Interviewer: The target is bacterial riboflavin synthase: MFTGLIRQNGILRERSGKTIRIDCDMARLQPAHGDSVAVNGACLTVVRMHEDGFGADLLDETLELTTLGRLETGSRLNLEPALRFGDSLGGHLLSGHVEGMGQVVRKVSRNDGDCELSVSIPHALNIYAIHKGSIAIDGVSLTIHELEDHAVVLELIPETLAATNLGGLSEGDKVNLEMDMMVKTVQHSVERILAAMNKD

The starting minibinder is: SEFERLVREFGRRFPDEVGRKLARFARHFGALNPDAGPRLVRALDRASDEDRYGLALLLEMESDDPAEAARRFERRARQ

Modelled complex:
């Protein structure tokens, strides 16, 4: 389980087939062999440890559903270690199971240092995007500021832009998506009420 | 009116915090879409406790403003 509060950025050192190596500050991350770490929101298992980073193996599903099979060497990666008992909860609860990819359709920098980011949502996931609801973008917990046709509008403050890889996004870039688990539950309730209204 | 009668009856049947929140929401929705107002209240009255709670939770997540929550829901109902 994760929160979408990024602890550090790593760098993709190498991807060879289904194996990746990530450079990061291991003294700060402090993973053990077998620990789970979210990498751009995708839950990976630490299977190799190095002084300057760690290695993980990717499932075929992870290569298909996430940006991890598409990233180039040198890419910045959002890293979050899995929650431990007694950890503080920020953001919202995340499984680390990326459900698909979105695409940056607009990025607008503002005079106050904030950034507006609009991200397309695959049709199958769109119903889980709600105004003021939570969404994870590349593992970063964000609030949906506004909904557009098949896209979410997010407001990024300077702290988020500096602490995550989101500041480096450009129009056309793909990002990993995880929809809010609570929203999935309540959306079924809303759909049943709407269906009852339409049958009346 | 039929709508106001239905909302009052709903409020009597569901006097808890969830019911009160949904009654306020229904009044805002009925102002935006008078033809669908009674249908919403009847759907809420017939819904399970779980579904009423789920809608109340969604409304709270979307906005502190019941009028804005009603506008967003009305757009869903048109789709």
């Amino acid at each position: 389980m994760f929160t979408g509060l990024i602890r550090q950025n790593g760098i993709l050192r190498e991807r060879s087939g289904k194996t990746i190596r990530i450079d990061c500050d291991m003294a700060r991350l402090q993973p053990a062999h077998g620990d789970s770490v979210a990498v751009n929101g995708a839950c990976l298992t630490v299977v190799r440890m190095h002084e300057d980073g760690f290695g993980a193996d990717l499932l075929d599903e992870t290569l298909e559903l996430t940006t991890l099979g598409r990233l180039e060497t040198g890419s910045r990666l959002n890293l979050e270690p899995a929650l431990r008992f007694g950890d503080s909860l920020g953001g919202h609860l995340l499984s680390g199971h990326v459900e698909g990819m979105g695409q940056v359709v607009r990025k607008v920098s503002r005079n106050d240092g904030d950034c507006e980011l609009s991200v397309s949502i695959p049709h199958a996931l769109n119903i889980y995007a709600i105004h003021k609801g939570s969404i994870a973008i590349d593992g970063v917990s964000l609030t949906i500021h506004e909904l557009e046709d098949h896209a979410v509008v997010l407001e990024l403050i300077p702290e988020t832009l500096a602490a995550t890889n989101l500041g480096g996004l450009s129009e056309g870039d793909k990002v990993n998506l995880e929809m809010d688990m609570m929203v999935k539950t309540v959306q079924h309730s809303v759909e049943r009420i709407l269906a009852a209204m339409n049958k009346d | 009116s039929e709508f106001e009668r239905l909302v009052r009856e709903f409020g009597r049947r569901f006097p808890d915090e969830v019911g009160r929140k949904l009654a306020r929401f229904a009044r805002h929705f009925g102002a935006l879409n008078p033809d669908a107002g009674p249908r919403l209240v009847r759907a809420l009255d017939r819904a399970s406790d779980e579904d009423r709670y789920g809608l109340a939770l969604l409304l709270e997540m979307e906005s502190d403003d019941p009028a804005e929550a009603a506008r967003r829901f009305e757009r869903r109902a048109r789709q």

Designer: All structures and binding outcomes here are computed predictions, not measurements.

Interviewer: The first step makes R39P, L44F, D51S and A77V in the binder. On the target, R39 contacts M197 and D200, L44 meets I193, D51 bonds to S189 and R192, and A77 grazes L194. Is this neutral for binding?

Designer: No, it's predicted to be detrimental, so the start remains our template, the design we build on. Proline loses the hydrogen bond to target M197's backbone. Serine hydrogen-bonds to target R192 but gives up the salt bridge and the S189 bond. These losses may matter, though no change is isolated.

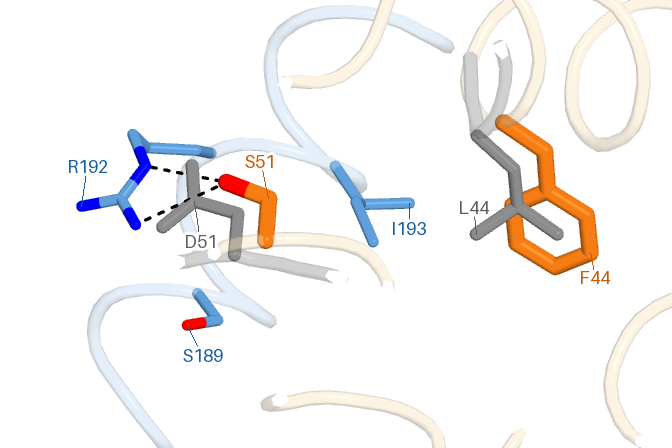
D51S and L44F beside target S189, R192 and I193, with old side chains gray, new ones orange and target residues blue. The close-ups each come from a single predicted structure, whose polar contacts are dashed; some don't hold up in repeat predictions, and the text doesn't count them.

Interviewer: R42S replaces an arginine paired with target D200. Beneficial, detrimental or neutral?

Designer: Neutral in the prediction, and the template stays. Serine makes no lasting contact, but binder R46 gains a hydrogen bond to target A196's backbone, which may compensate.

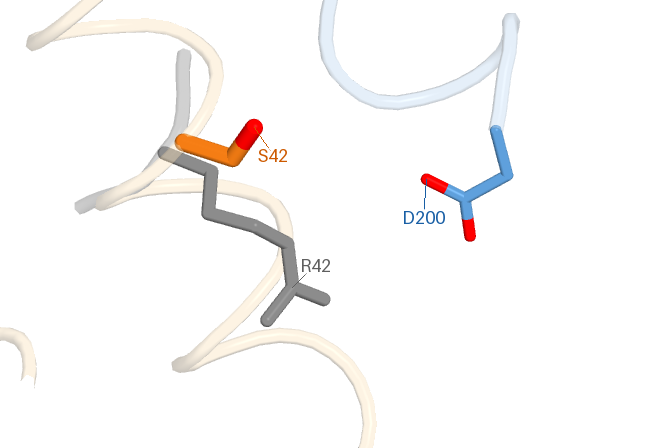
R42S near target D200.

Interviewer: Next come A56F, E60Q, E62W and R76Y. The first two positions have no steady contact, E62 meets target I130 and H131, and R76 brushes target I130, V190 and L194. Does this variant retain less affinity?

Designer: No, it's predicted to hold more, and becomes the template. W62 rests against target I127 and bonds to its backbone, while Y76 lies against target H123, I127 and L194. Binder R72 switches from target H131 to the backbone of N126 and A129. The rings plausibly cover this largely nonpolar patch better, though the credit belongs to the group.

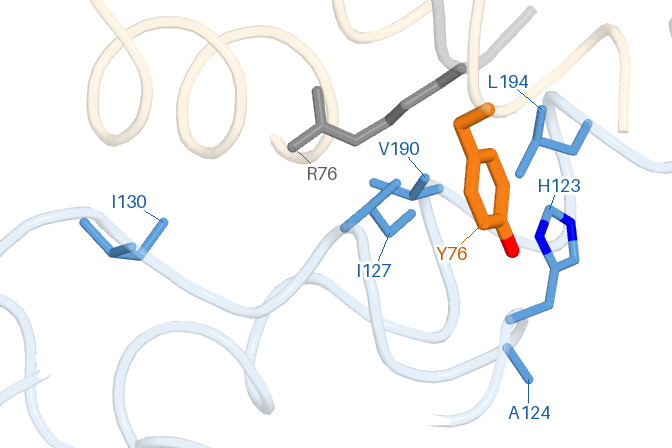
R76Y among target H123, I127, V190 and L194.

Interviewer: Binder A43 sits against target A196 and M197. Does A43W help or hurt?

Designer: It hurts predicted binding badly. No reliable bound arrangement emerges, perhaps because tryptophan cannot fit where the helices approach so closely.

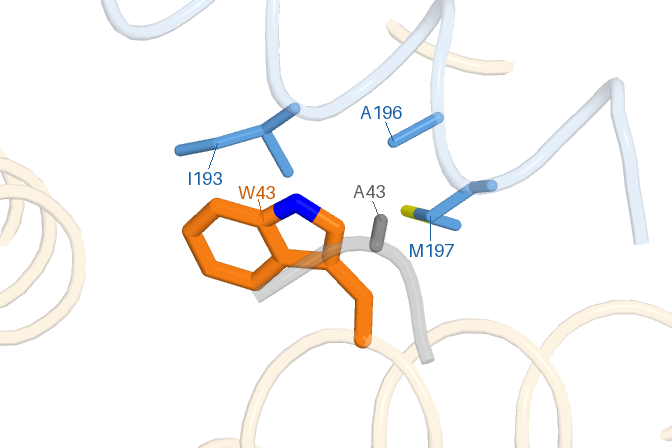
A43W with target I193, A196 and M197.

Interviewer: Binder G54 only skims target V186, S189 and V190. Is G54N neutral?

Designer: No, it's modelled as detrimental. Asparagine contacts target V186 and hydrogen-bonds to S189, but binder L58 trades target V190 for V186, and binder F73 loses target M197. A side chain here may disturb the surrounding fit.

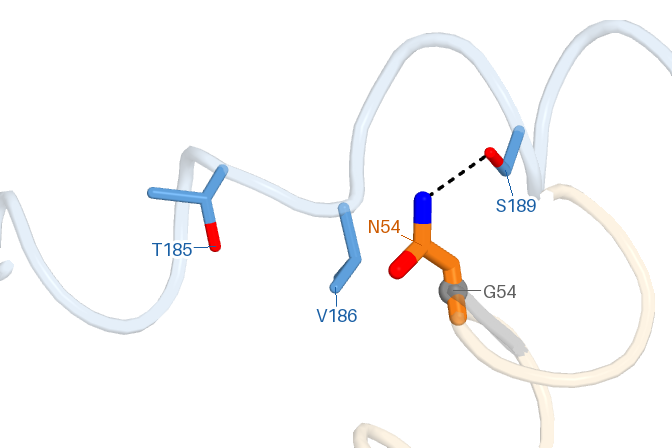
G54N beside target T185, V186 and S189.

Interviewer: Binder R24 has no regular partner, while F29 leans on target M197. Which label suits R24E with F29L?

Designer: Beneficial, by prediction, and both enter the template. Neither new side chain keeps contact with the target, so the contacts don't explain the gain.

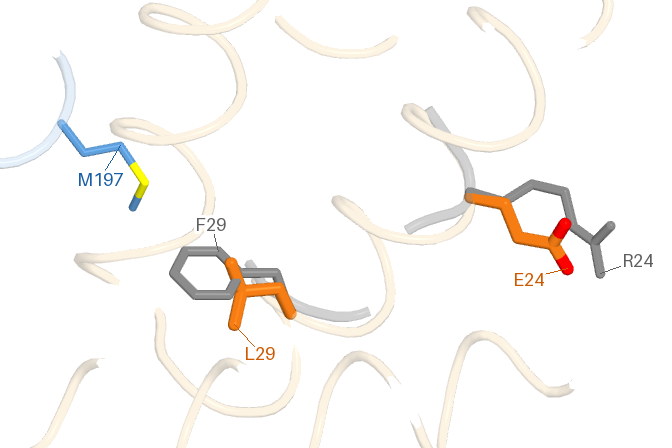
F29L and R24E, shown with target M197.

Interviewer: Y76I replaces the ring lying against target H123, I127 and L194. Does it retain less affinity?

Designer: Yes, far less is predicted. Isoleucine keeps only target I127, suggesting that a nonpolar side chain also needs the ring's reach and breadth.

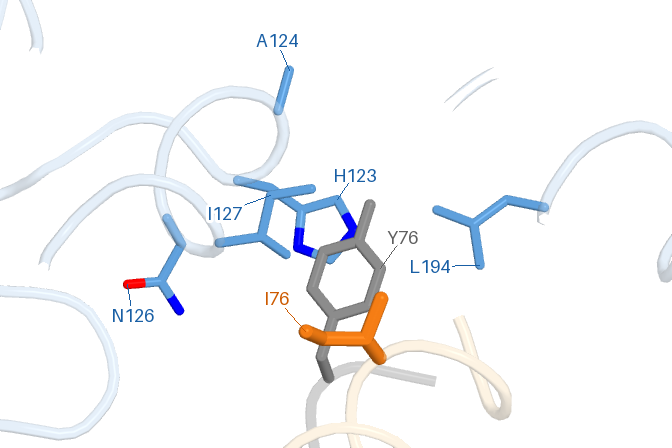
Y76I near target H123, I127 and L194.

Interviewer: Binder R39 contacts target M197 and D200, and L55 covers target I193. Do R39H and L55D together help or hurt?

Designer: They hurt severely in the prediction, leaving no trustworthy placement. Burying aspartate's charge against isoleucine is a likely cost, though histidine may contribute.

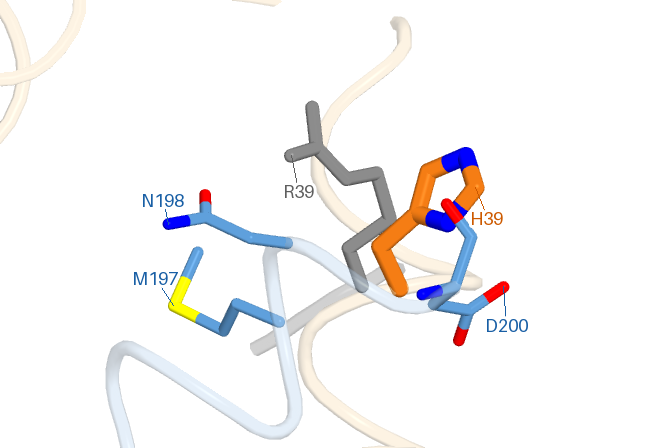
R39H laid onto the earlier design's pose, near target M197, N198 and D200.

Interviewer: L55F and M61W enlarge residues touching target I193 and I130, respectively. Is that neutral?

Designer: No, it's expected to be strongly detrimental. Both keep their partners, with F55 adding target V190 and W61 adding target V183 and V186. However, binder L58 loses target Y128, so the extra bulk may displace useful packing.

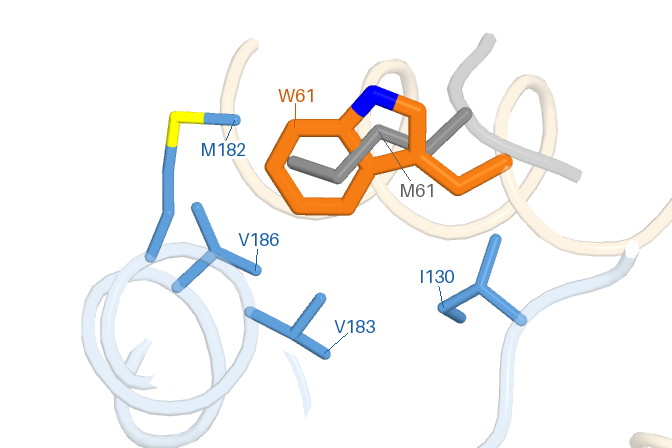
M61W among target I130, M182, V183 and V186.

Interviewer: How would you label G54F, at the glycine that skims target V186, S189 and V190?

Designer: Detrimental, with a large predicted loss. The ring meets target V186 and S189, but binder L44, L57 and L58 lose target I193, V186 and Y128, respectively. As with asparagine, there seems to be too little room.

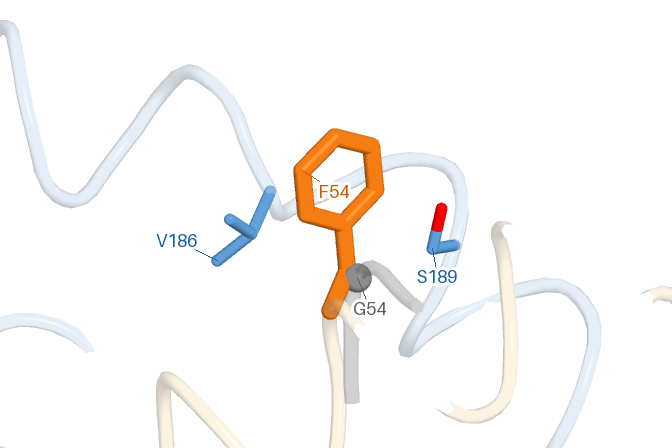
G54F beside target V186 and S189.

Interviewer: Binder G30 has no steady contact, and R46 forms a salt bridge with target D200. Does G30E with R46E retain less affinity?

Designer: Yes, much less, as computed. E46 pairs with target K199 instead, E30 finds no partner, and binder R39 stops packing against target D200. Repulsion from that aspartate or loss of the small glycine could be responsible.

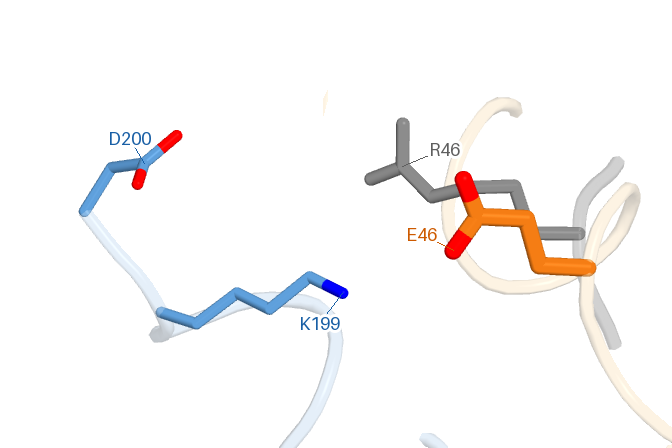
R46E near target K199 and D200.

Interviewer: Binder L58 touches target Y128 and V190, while R72 bonds to the target backbone at N126 and A129. Do L58V and R72A help or hurt?

Designer: They hurt modelled binding greatly. Valine contacts target V186, Q187 and V190 but misses Y128, and alanine merely grazes target I127. Either shortening could remove an anchor.

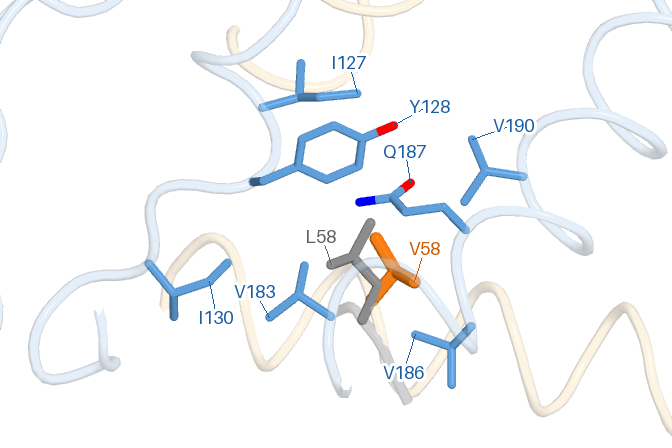
L58V among target Y128, V186, Q187 and V190.

Interviewer: Now H28F, D35E, W62M and Y76R. The first two positions lack steady contacts, W62 holds target I127, and Y76 spans target H123, I127 and L194. Is this step neutral?

Designer: No, the prediction is detrimental. M62 meets target I130 instead of I127. R76 gains a hydrogen bond to target Q187 and a salt bridge to E191, but loses H123. The new polar links may not repay losing the rings, although the other changes could also matter.

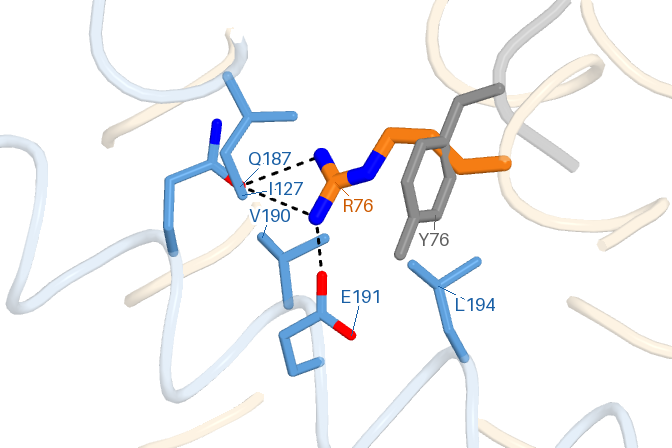
Y76R near target I127, Q187, E191 and L194, with the old binder laid onto the new pose.

Interviewer: Binder R75 makes a salt bridge with target D149. Is R75V beneficial, detrimental or neutral?

Designer: Sharply detrimental, as modelled. Valine has no stable partner, binder L58 loses target Y128, and binder Y76 loses target H123. The bridge may help hold that region in position.

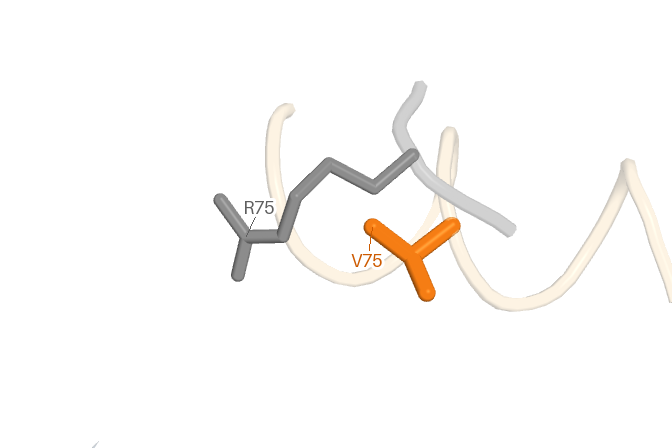
R75V, with the old binder laid onto the new pose and no target residue close enough to draw.

Interviewer: Consider A43I, A47M, L55Y and Q79T. On the target, A43 meets A196 and M197, A47 grazes I193, L55 covers it, and Q79 bonds to H150. Is less affinity retained?

Designer: Yes, far less is expected, and no dependable complex emerges. Crowding around target I193 and A196 is plausible, but the changes can't be separated.

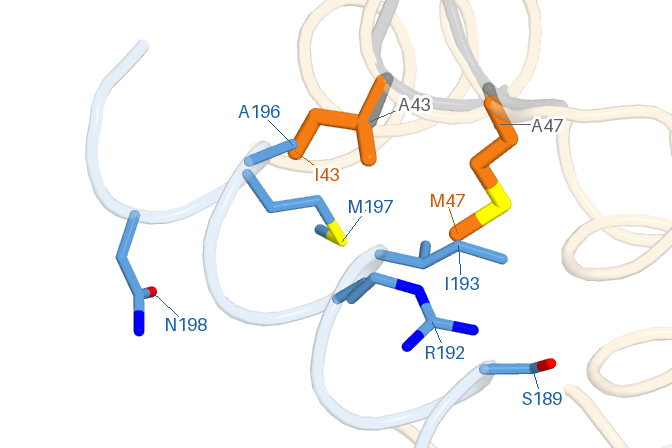
A43I and A47M laid onto the earlier design's pose, near target I193, A196 and M197.

Interviewer: What about R46H, A47L, L55V and L58V? R46 pairs with target D200, A47 and L55 adjoin target I193, and L58 contacts target Y128 and V190. Help or hurt?

Designer: They hurt predicted binding heavily. The binder's placement is uncertain, so I can only suspect that replacing the arginine and shortening both leucines weakens its hold.

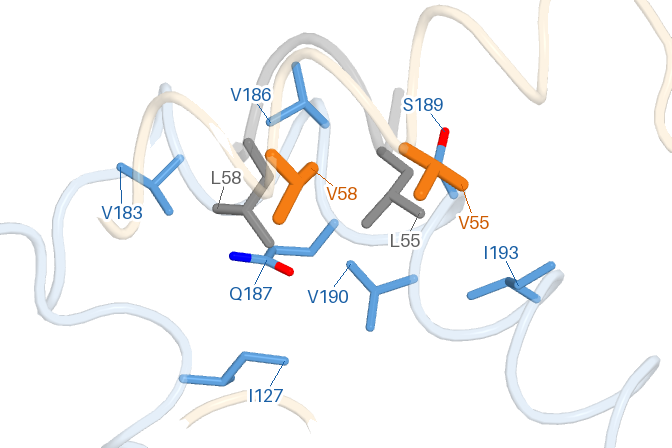
L58V and L55V with target V186, V190 and I193.

Interviewer: Binder A77 has no consistent target contact in this template. Is A77I neutral?

Designer: No, it's predicted to be beneficial, and joins the template. Isoleucine lightly touches target L194 and M197, while binder R39 and A43 stop packing against M197. It may fill space at the nonpolar edge, but such light contacts explain little.

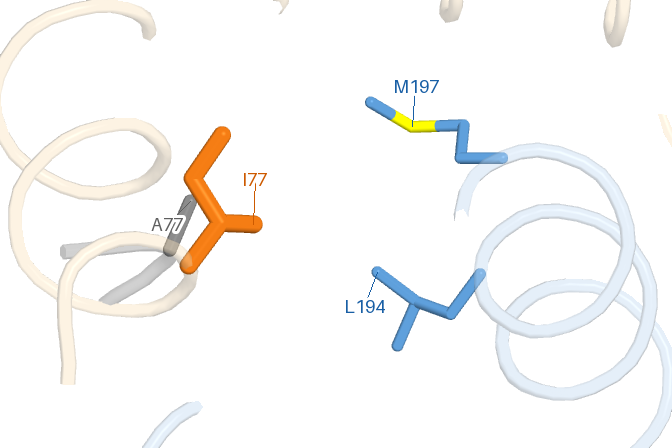
A77I beside target L194 and M197.

Interviewer: Y76R alone replaces the tyrosine on target H123, I127 and L194. Which label does it get?

Designer: Detrimental, by a wide predicted margin. Arginine again bonds to target Q187 and E191 and loses H123. Binder L58 also loses target Y128, and binder W62 its bond to target I127. Together with Y76I, this suggests the ring supports the neighbouring contacts.

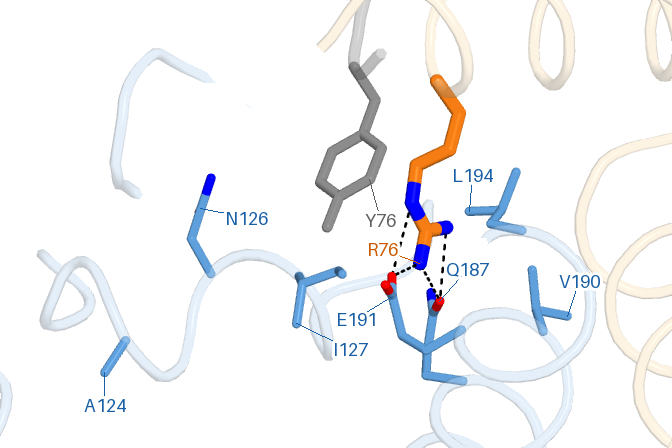
Y76R among target I127, Q187, E191 and L194.

Interviewer: Which design is best overall?

Designer: The one carrying R24E, F29L, A56F, E60Q, E62W, R76Y and A77I. Its predicted binding is far better than the start's, with a confidently modelled interface.

Its sequence is: SEFERLVREFGRRFPDEVGRKLAEFARHLGALNPDAGPRLVRALDRASDEDRYGLFLLLQMWSDDPAEAARRFERYIRQ

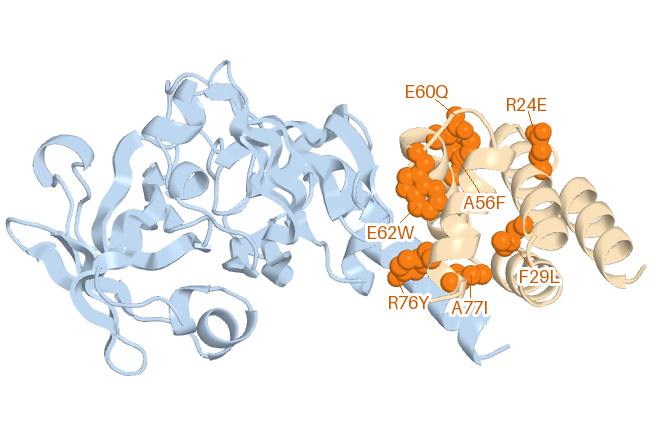
The whole final complex, with the target pale blue, the binder pale orange and side chains that differ from the start as orange spheres.

Interviewer: What does this target want from a binder?

Designer: The predictions favor a closely fitted nonpolar face along the target helix from V183 to M197, supplied by binder L40, A43, L44, L55, L57, L58, M61 and F73, with isoleucine at 77 on the edge. Around target I127 they favor aromatic rings at binder 62 and 76, with the clearest evidence for tyrosine at 76.

The favored designs surround this core with polar links: binder R39, R42 and R46 near target D200, binder D51 with target S189 and R192, and binder R72 with the target backbone. Binder R42 appears dispensable, whereas R75 is worth keeping.

The predictions argue against enlarging binder A43 or G54 and, from combined changes only, against replacing the leucines at 55 and 58. They also discourage adding a hydrogen bond or salt bridge at the expense of existing packing.